Interviewer: What is the target, and where does the binder sit?

Designer: It is an EFTu/EF1A C-terminal domain-containing protein from Flavobacteriales. A 77-residue minibinder lays two helices across its strands and neighbouring loops.

Interviewer: The target sequence is MLQSHFVALLTYVSEKNGGRKTPASSGYRPTLKFTYIDGEFSGVQHFIDTDLVFAGDTVSAEITLINTDNFKGKLYVGLDFEFFEGPILIGSGIITQIGKEFMLFQNEKR

The starting binder is ESQDVLRAQLRRIMRELVDKYPGVHEKMTEEQAEENQEIVSGAAELLAQGKMTPAILDEKRRQVDELFARVMAEAAQ

How are variants judged?

Designer: All structures and outcomes here are computed, not measured. Each step is compared with the baseline, the best design so far.

Interviewer: What is your verdict on E to R at binder position 30 with N to G at 36: help, hindrance or neither?

Designer: A large predicted hindrance. On the second helix, E30 loses its salt bridge to target K100 and its packing against F105, while glycine cannot replace N36's hydrogen bond to the target's V77 backbone. Glycine may also loosen the helix.

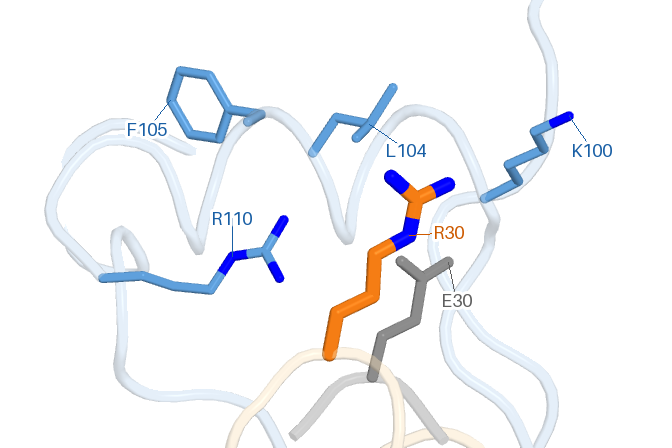
E to R at 30 near target K100, L104 and F105, with the old side chain gray, the new orange and target residues blue. Dashes in these pictures mark polar contacts in a single prediction; the discussion ignores those that don't recur across predictions.

Interviewer: After L to I at 10 and M to I at 28, does binding go down?

Designer: Yes, predicted binding falls sharply. L10, on the first helix, rests against target I94, and loop residue M28 only grazes target Q106. The variant cannot be placed reliably, so contacts offer no explanation.

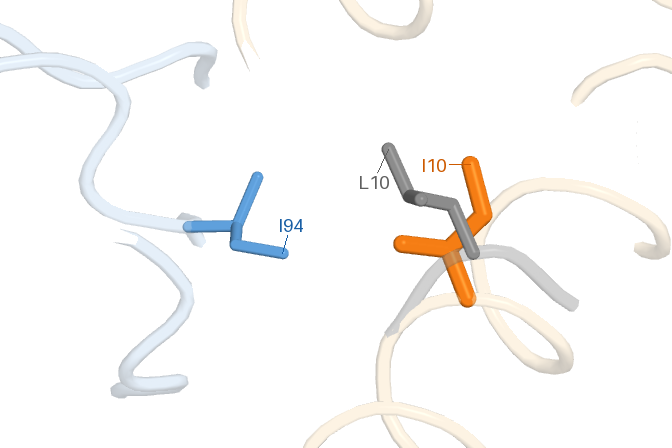
L to I at 10 beside target I94.

Interviewer: Does R to H at 15 with M to Q at 28 weaken the interaction?

Designer: Yes, greatly, in the prediction. R15 on the first helix hydrogen-bonds to target T35 and pairs with D80. Shorter, mostly neutral histidine probably cannot do both, but the variant's placement is uncertain and position 28 changes too.

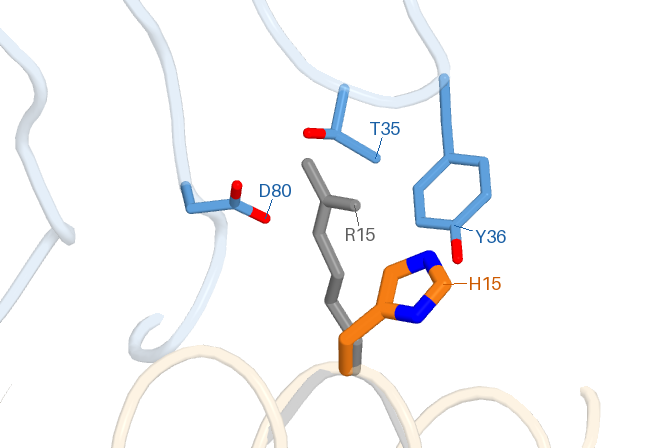
R to H at 15, overlaid on the earlier pose, with target T35, Y36 and D80.

Interviewer: Should V to I at 18 with A to V at 33 bind worse than the baseline?

Designer: Yes, it is expected to bind far worse. Position 18 still meets target Y76, and V33 gains target M103. Binder N36 loses its bond to the target backbone while S41 gains one. These exchanges do not readily explain the drop.

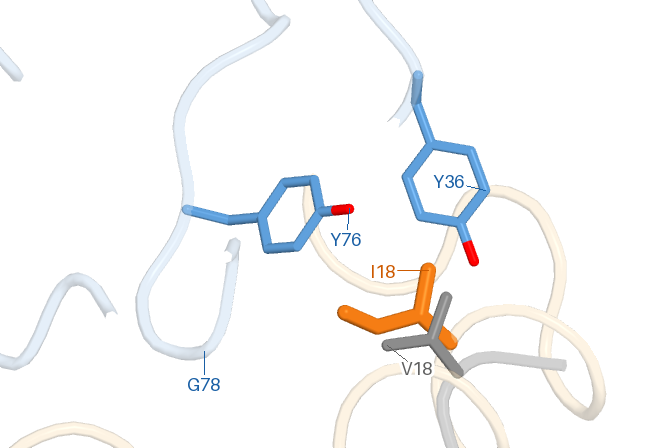
V to I at 18 near target Y36, Y76 and G78.

Interviewer: Would R to Q at 11 with H to Y at 25 be worth keeping?

Designer: Not especially; predicted binding barely changes. Q11 lies against target D80 and I94 without arginine's salt bridge. In the binder's loop, Y25 keeps target Y76 and adds a hydrogen bond to the V77 backbone, perhaps compensating.

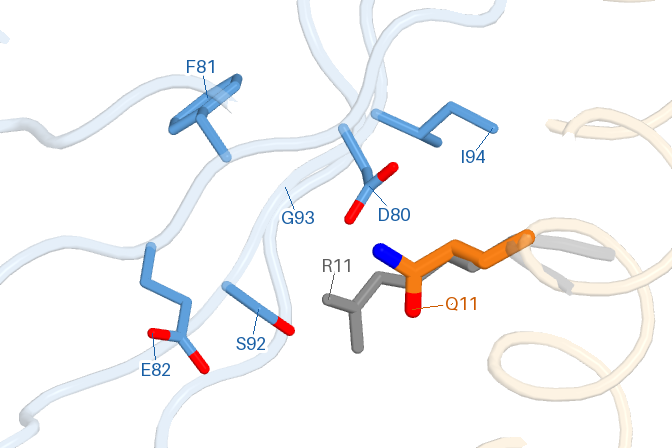
R to Q at 11 near target D80 and I94.

Interviewer: M to Q at 14 with E to Y at 30: help, hindrance or neither?

Designer: Neither, as modelled. Glutamine covers target G78 as methionine does. Y30 gives up the salt bridge to target K100 and the F105 contact, suggesting that neither is essential.

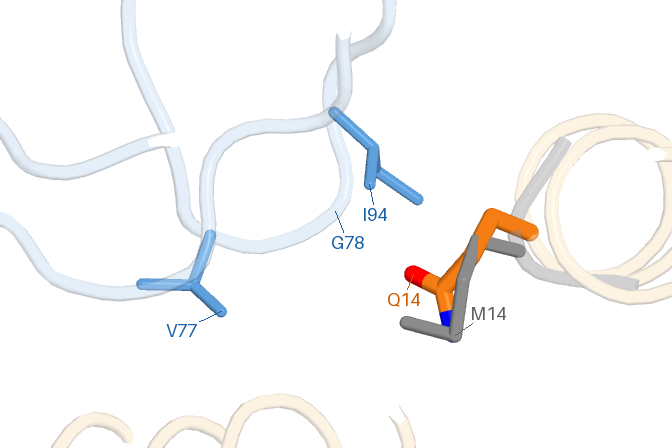
M to Q at 14 near target V77, G78 and I94.

Interviewer: With R to N at 7 and A to D at 44, does binding fall?

Designer: Yes, computed binding falls. N7 keeps the hydrogen bond to target T11 but not T58. D44 bonds to target S60 and T96 but leaves L9, and binder N36 loses its backbone bond. Burying a charge may cost more than the new bonds repay.

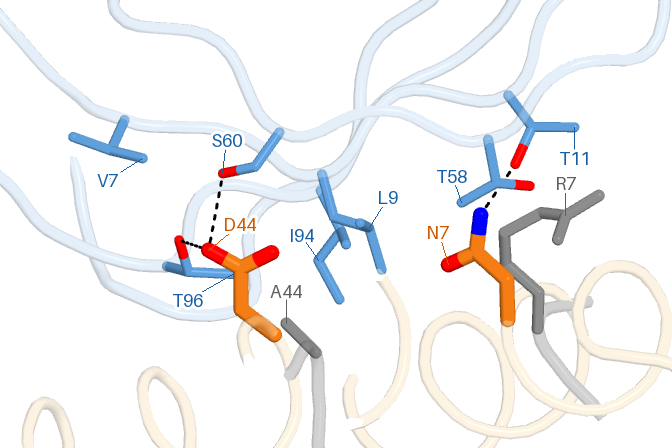
R to N at 7 and A to D at 44 near target L9, T11, T58, S60 and T96.

Interviewer: Does R to N at 7 with D to E at 19 weaken the interaction?

Designer: No, the predicted interaction tightens greatly, and both mutations enter the baseline. N7 again bonds only to target T11. E19 merely brushes target Y36, where aspartate makes a hydrogen bond, and binder R11 loses its salt bridge. These losses leave the gain unexplained.

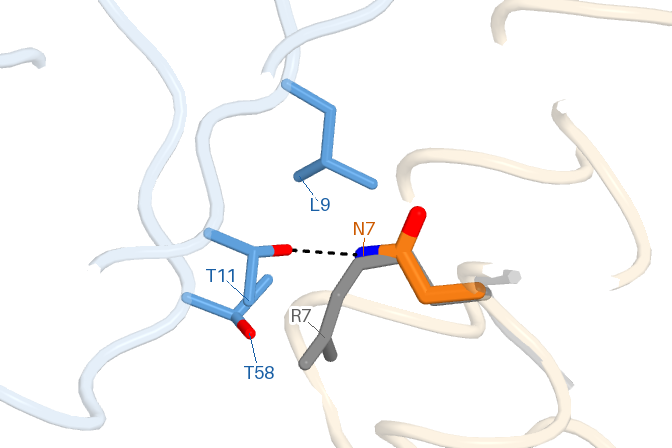
R to N at 7 near target L9, T11 and T58.

Interviewer: Should N to T at 7 with H to W at 25 bind worse than this baseline?

Designer: Yes, far worse by prediction. T7 trades the hydrogen bond with target T11 for contact with L9, while W25 keeps target Y76 and adds L104. Threonine's poor fit in helices or tryptophan's bulk might be responsible.

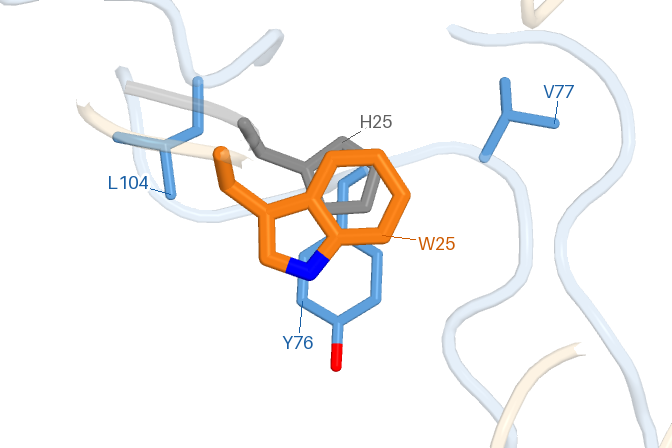
H to W at 25 near target Y76, V77 and L104.

Interviewer: Would V to E at 18 with V to A at 40 be worth adopting?

Designer: No, modelled binding declines steeply. E18 puts a charge against target Y76, and the smaller A40 keeps target T96 but loses V77. Binder L10 also leaves target I94. Poorer hydrophobic packing is a plausible cause.

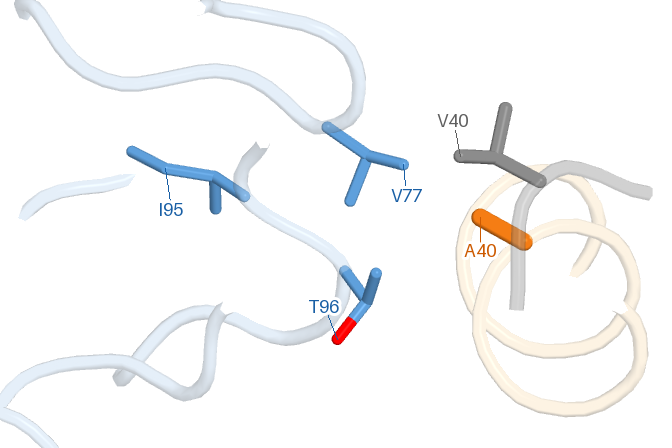
V to A at 40 near target V77 and T96.

Interviewer: Your verdict on L to F at 10 with E to R at 19?

Designer: Neither help nor hindrance is predicted. Phenylalanine takes over leucine's contact with target I94, and arginine, like glutamate, only skims target Y36. Binder R15 loses its bond to target T35 without an evident net cost.

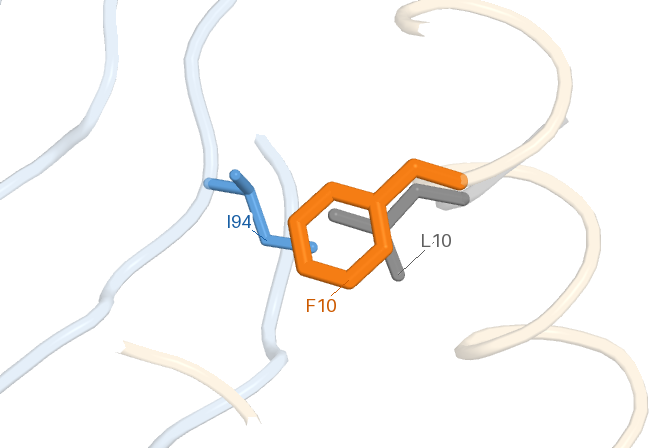
L to F at 10 beside target I94.

Interviewer: After R to G at 11 and M to Q at 14, does binding drop?

Designer: Yes, it is predicted to drop. Q14 retains target G78 and I94, but G11 loses most contact with target D80 and I94. Since Q14 appears tolerated in an earlier pairing, glycine is the likelier cause.

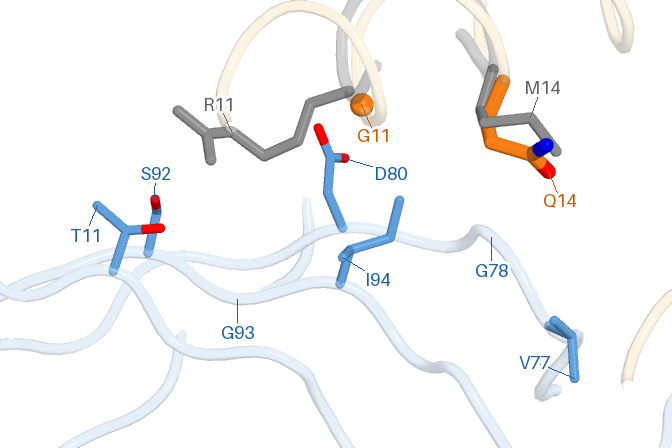
R to G at 11 and M to Q at 14 near target G78, D80 and I94.

Interviewer: Does N to E at 7 with L to V at 10 weaken the interaction?

Designer: Yes, the computed interaction weakens. E7 loses the hydrogen bond to target T11, and V10 scarcely reaches target I94. Valine may simply be too short.

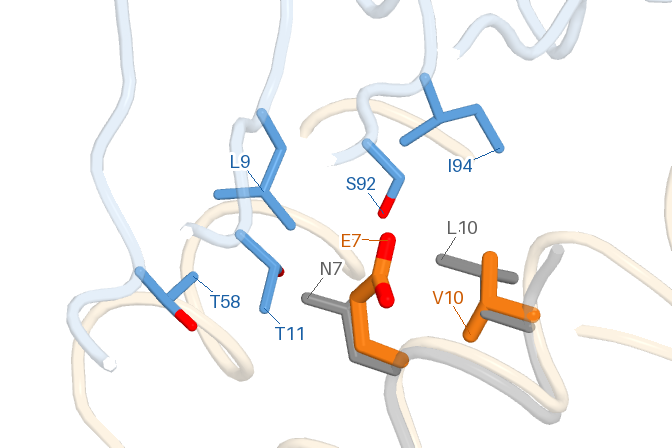
N to E at 7 and L to V at 10 near target T11, S92 and I94.

Interviewer: Should H to I at 25 with A to I at 44 bind worse than the baseline?

Designer: Yes, worse in the prediction. I25 keeps target Y76 and adds G73, while I44 swaps target L9 for I94. The binder shifts, and its N7, L10 and M14 each lose a contact. Extra bulk at 44 may displace it.

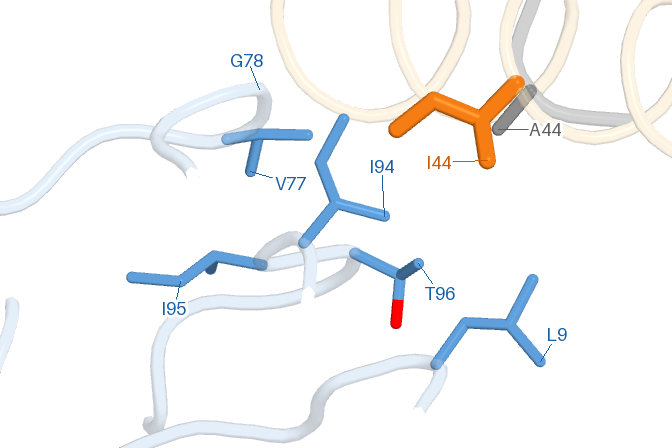
A to I at 44, with the old binder overlaid on the new pose, near target L9, I94 and T96.

Interviewer: Would E to P at 1 with N to A at 7 be worth keeping?

Designer: Yes, predicted binding improves, and both join the baseline. Position 1 makes no lasting contact either way. A7 gives up the bond to target T11 and only grazes the surface, while binder R11 gains target S92. Alanine may steady the helix, though neither mutation is tested alone.

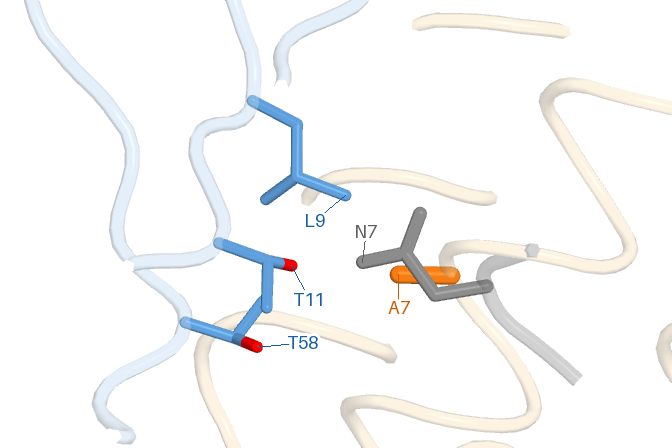
N to A at 7 near target L9, T11 and T58.

Interviewer: R to D at 11 with S to T at 41: help, hindrance or neither?

Designer: A predicted hindrance. D11 loses target S92 and I94 and brings negative charge beside D80. T41 gains a bond to the target's T96 backbone, but binder V18, E19 and N36 lose contacts. Repulsion probably contributes.

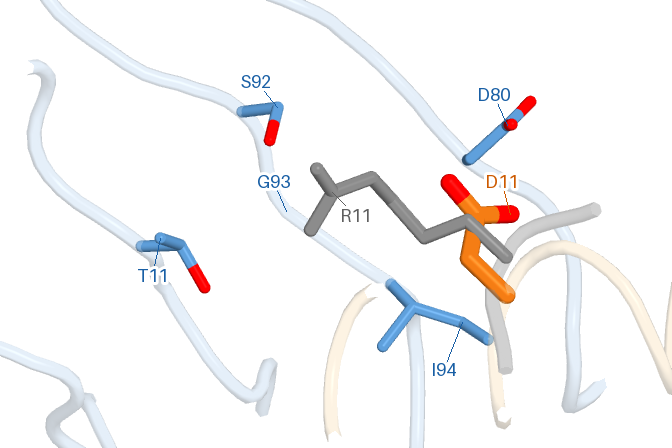
R to D at 11 near target D80, S92 and I94.

Interviewer: Which variant ranks highest?

Designer: The one with P1, A7 and E19, predicted to bind far better than the start, with a confidently modelled interface: PSQDVLAAQLRRIMRELVEKYPGVHEKMTEEQAEENQEIVSGAAELLAQGKMTPAILDEKRRQVDELFARVMAEAAQ

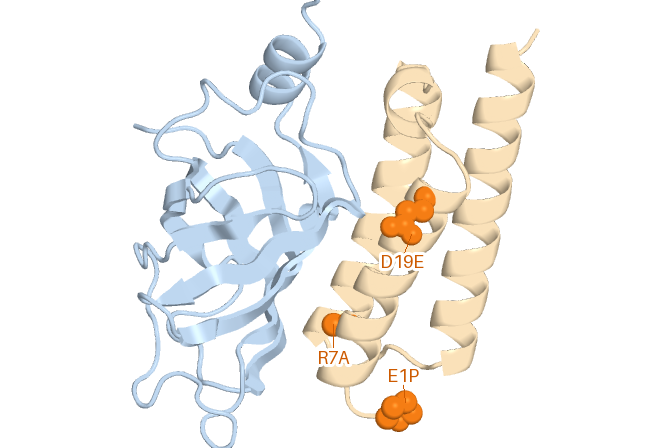
The final complex, target pale blue and binder pale orange, with side chains that differ from the start as orange spheres.

Interviewer: What does this target want from a binder?

Designer: The predictions favor a largely hydrophobic face with polar anchors. On the first helix, binder L10 and M14 cover target I94 and G78, with phenylalanine at 10 or glutamine at 14 apparently tolerated. Binder V18 and loop residue H25 meet target Y76. Arginines at 11 and 15 suit the target's acidic D80, and in the final model binder R15 and E19 hydrogen-bond to target T35 and Y36. Alanine suffices at 7.

On the second helix, the amides of N36 and Q37 bond to the target backbone, while V40, A44 and L47 cover target V77, T96 and L9.

Because mutations come in pairs, individual preferences remain inferences. Still, the predictions disfavor glycine or an acid at 11, glycine at 36, shorter side chains at 10, 15 or 40, charge at 18, and bulk or charge at 44.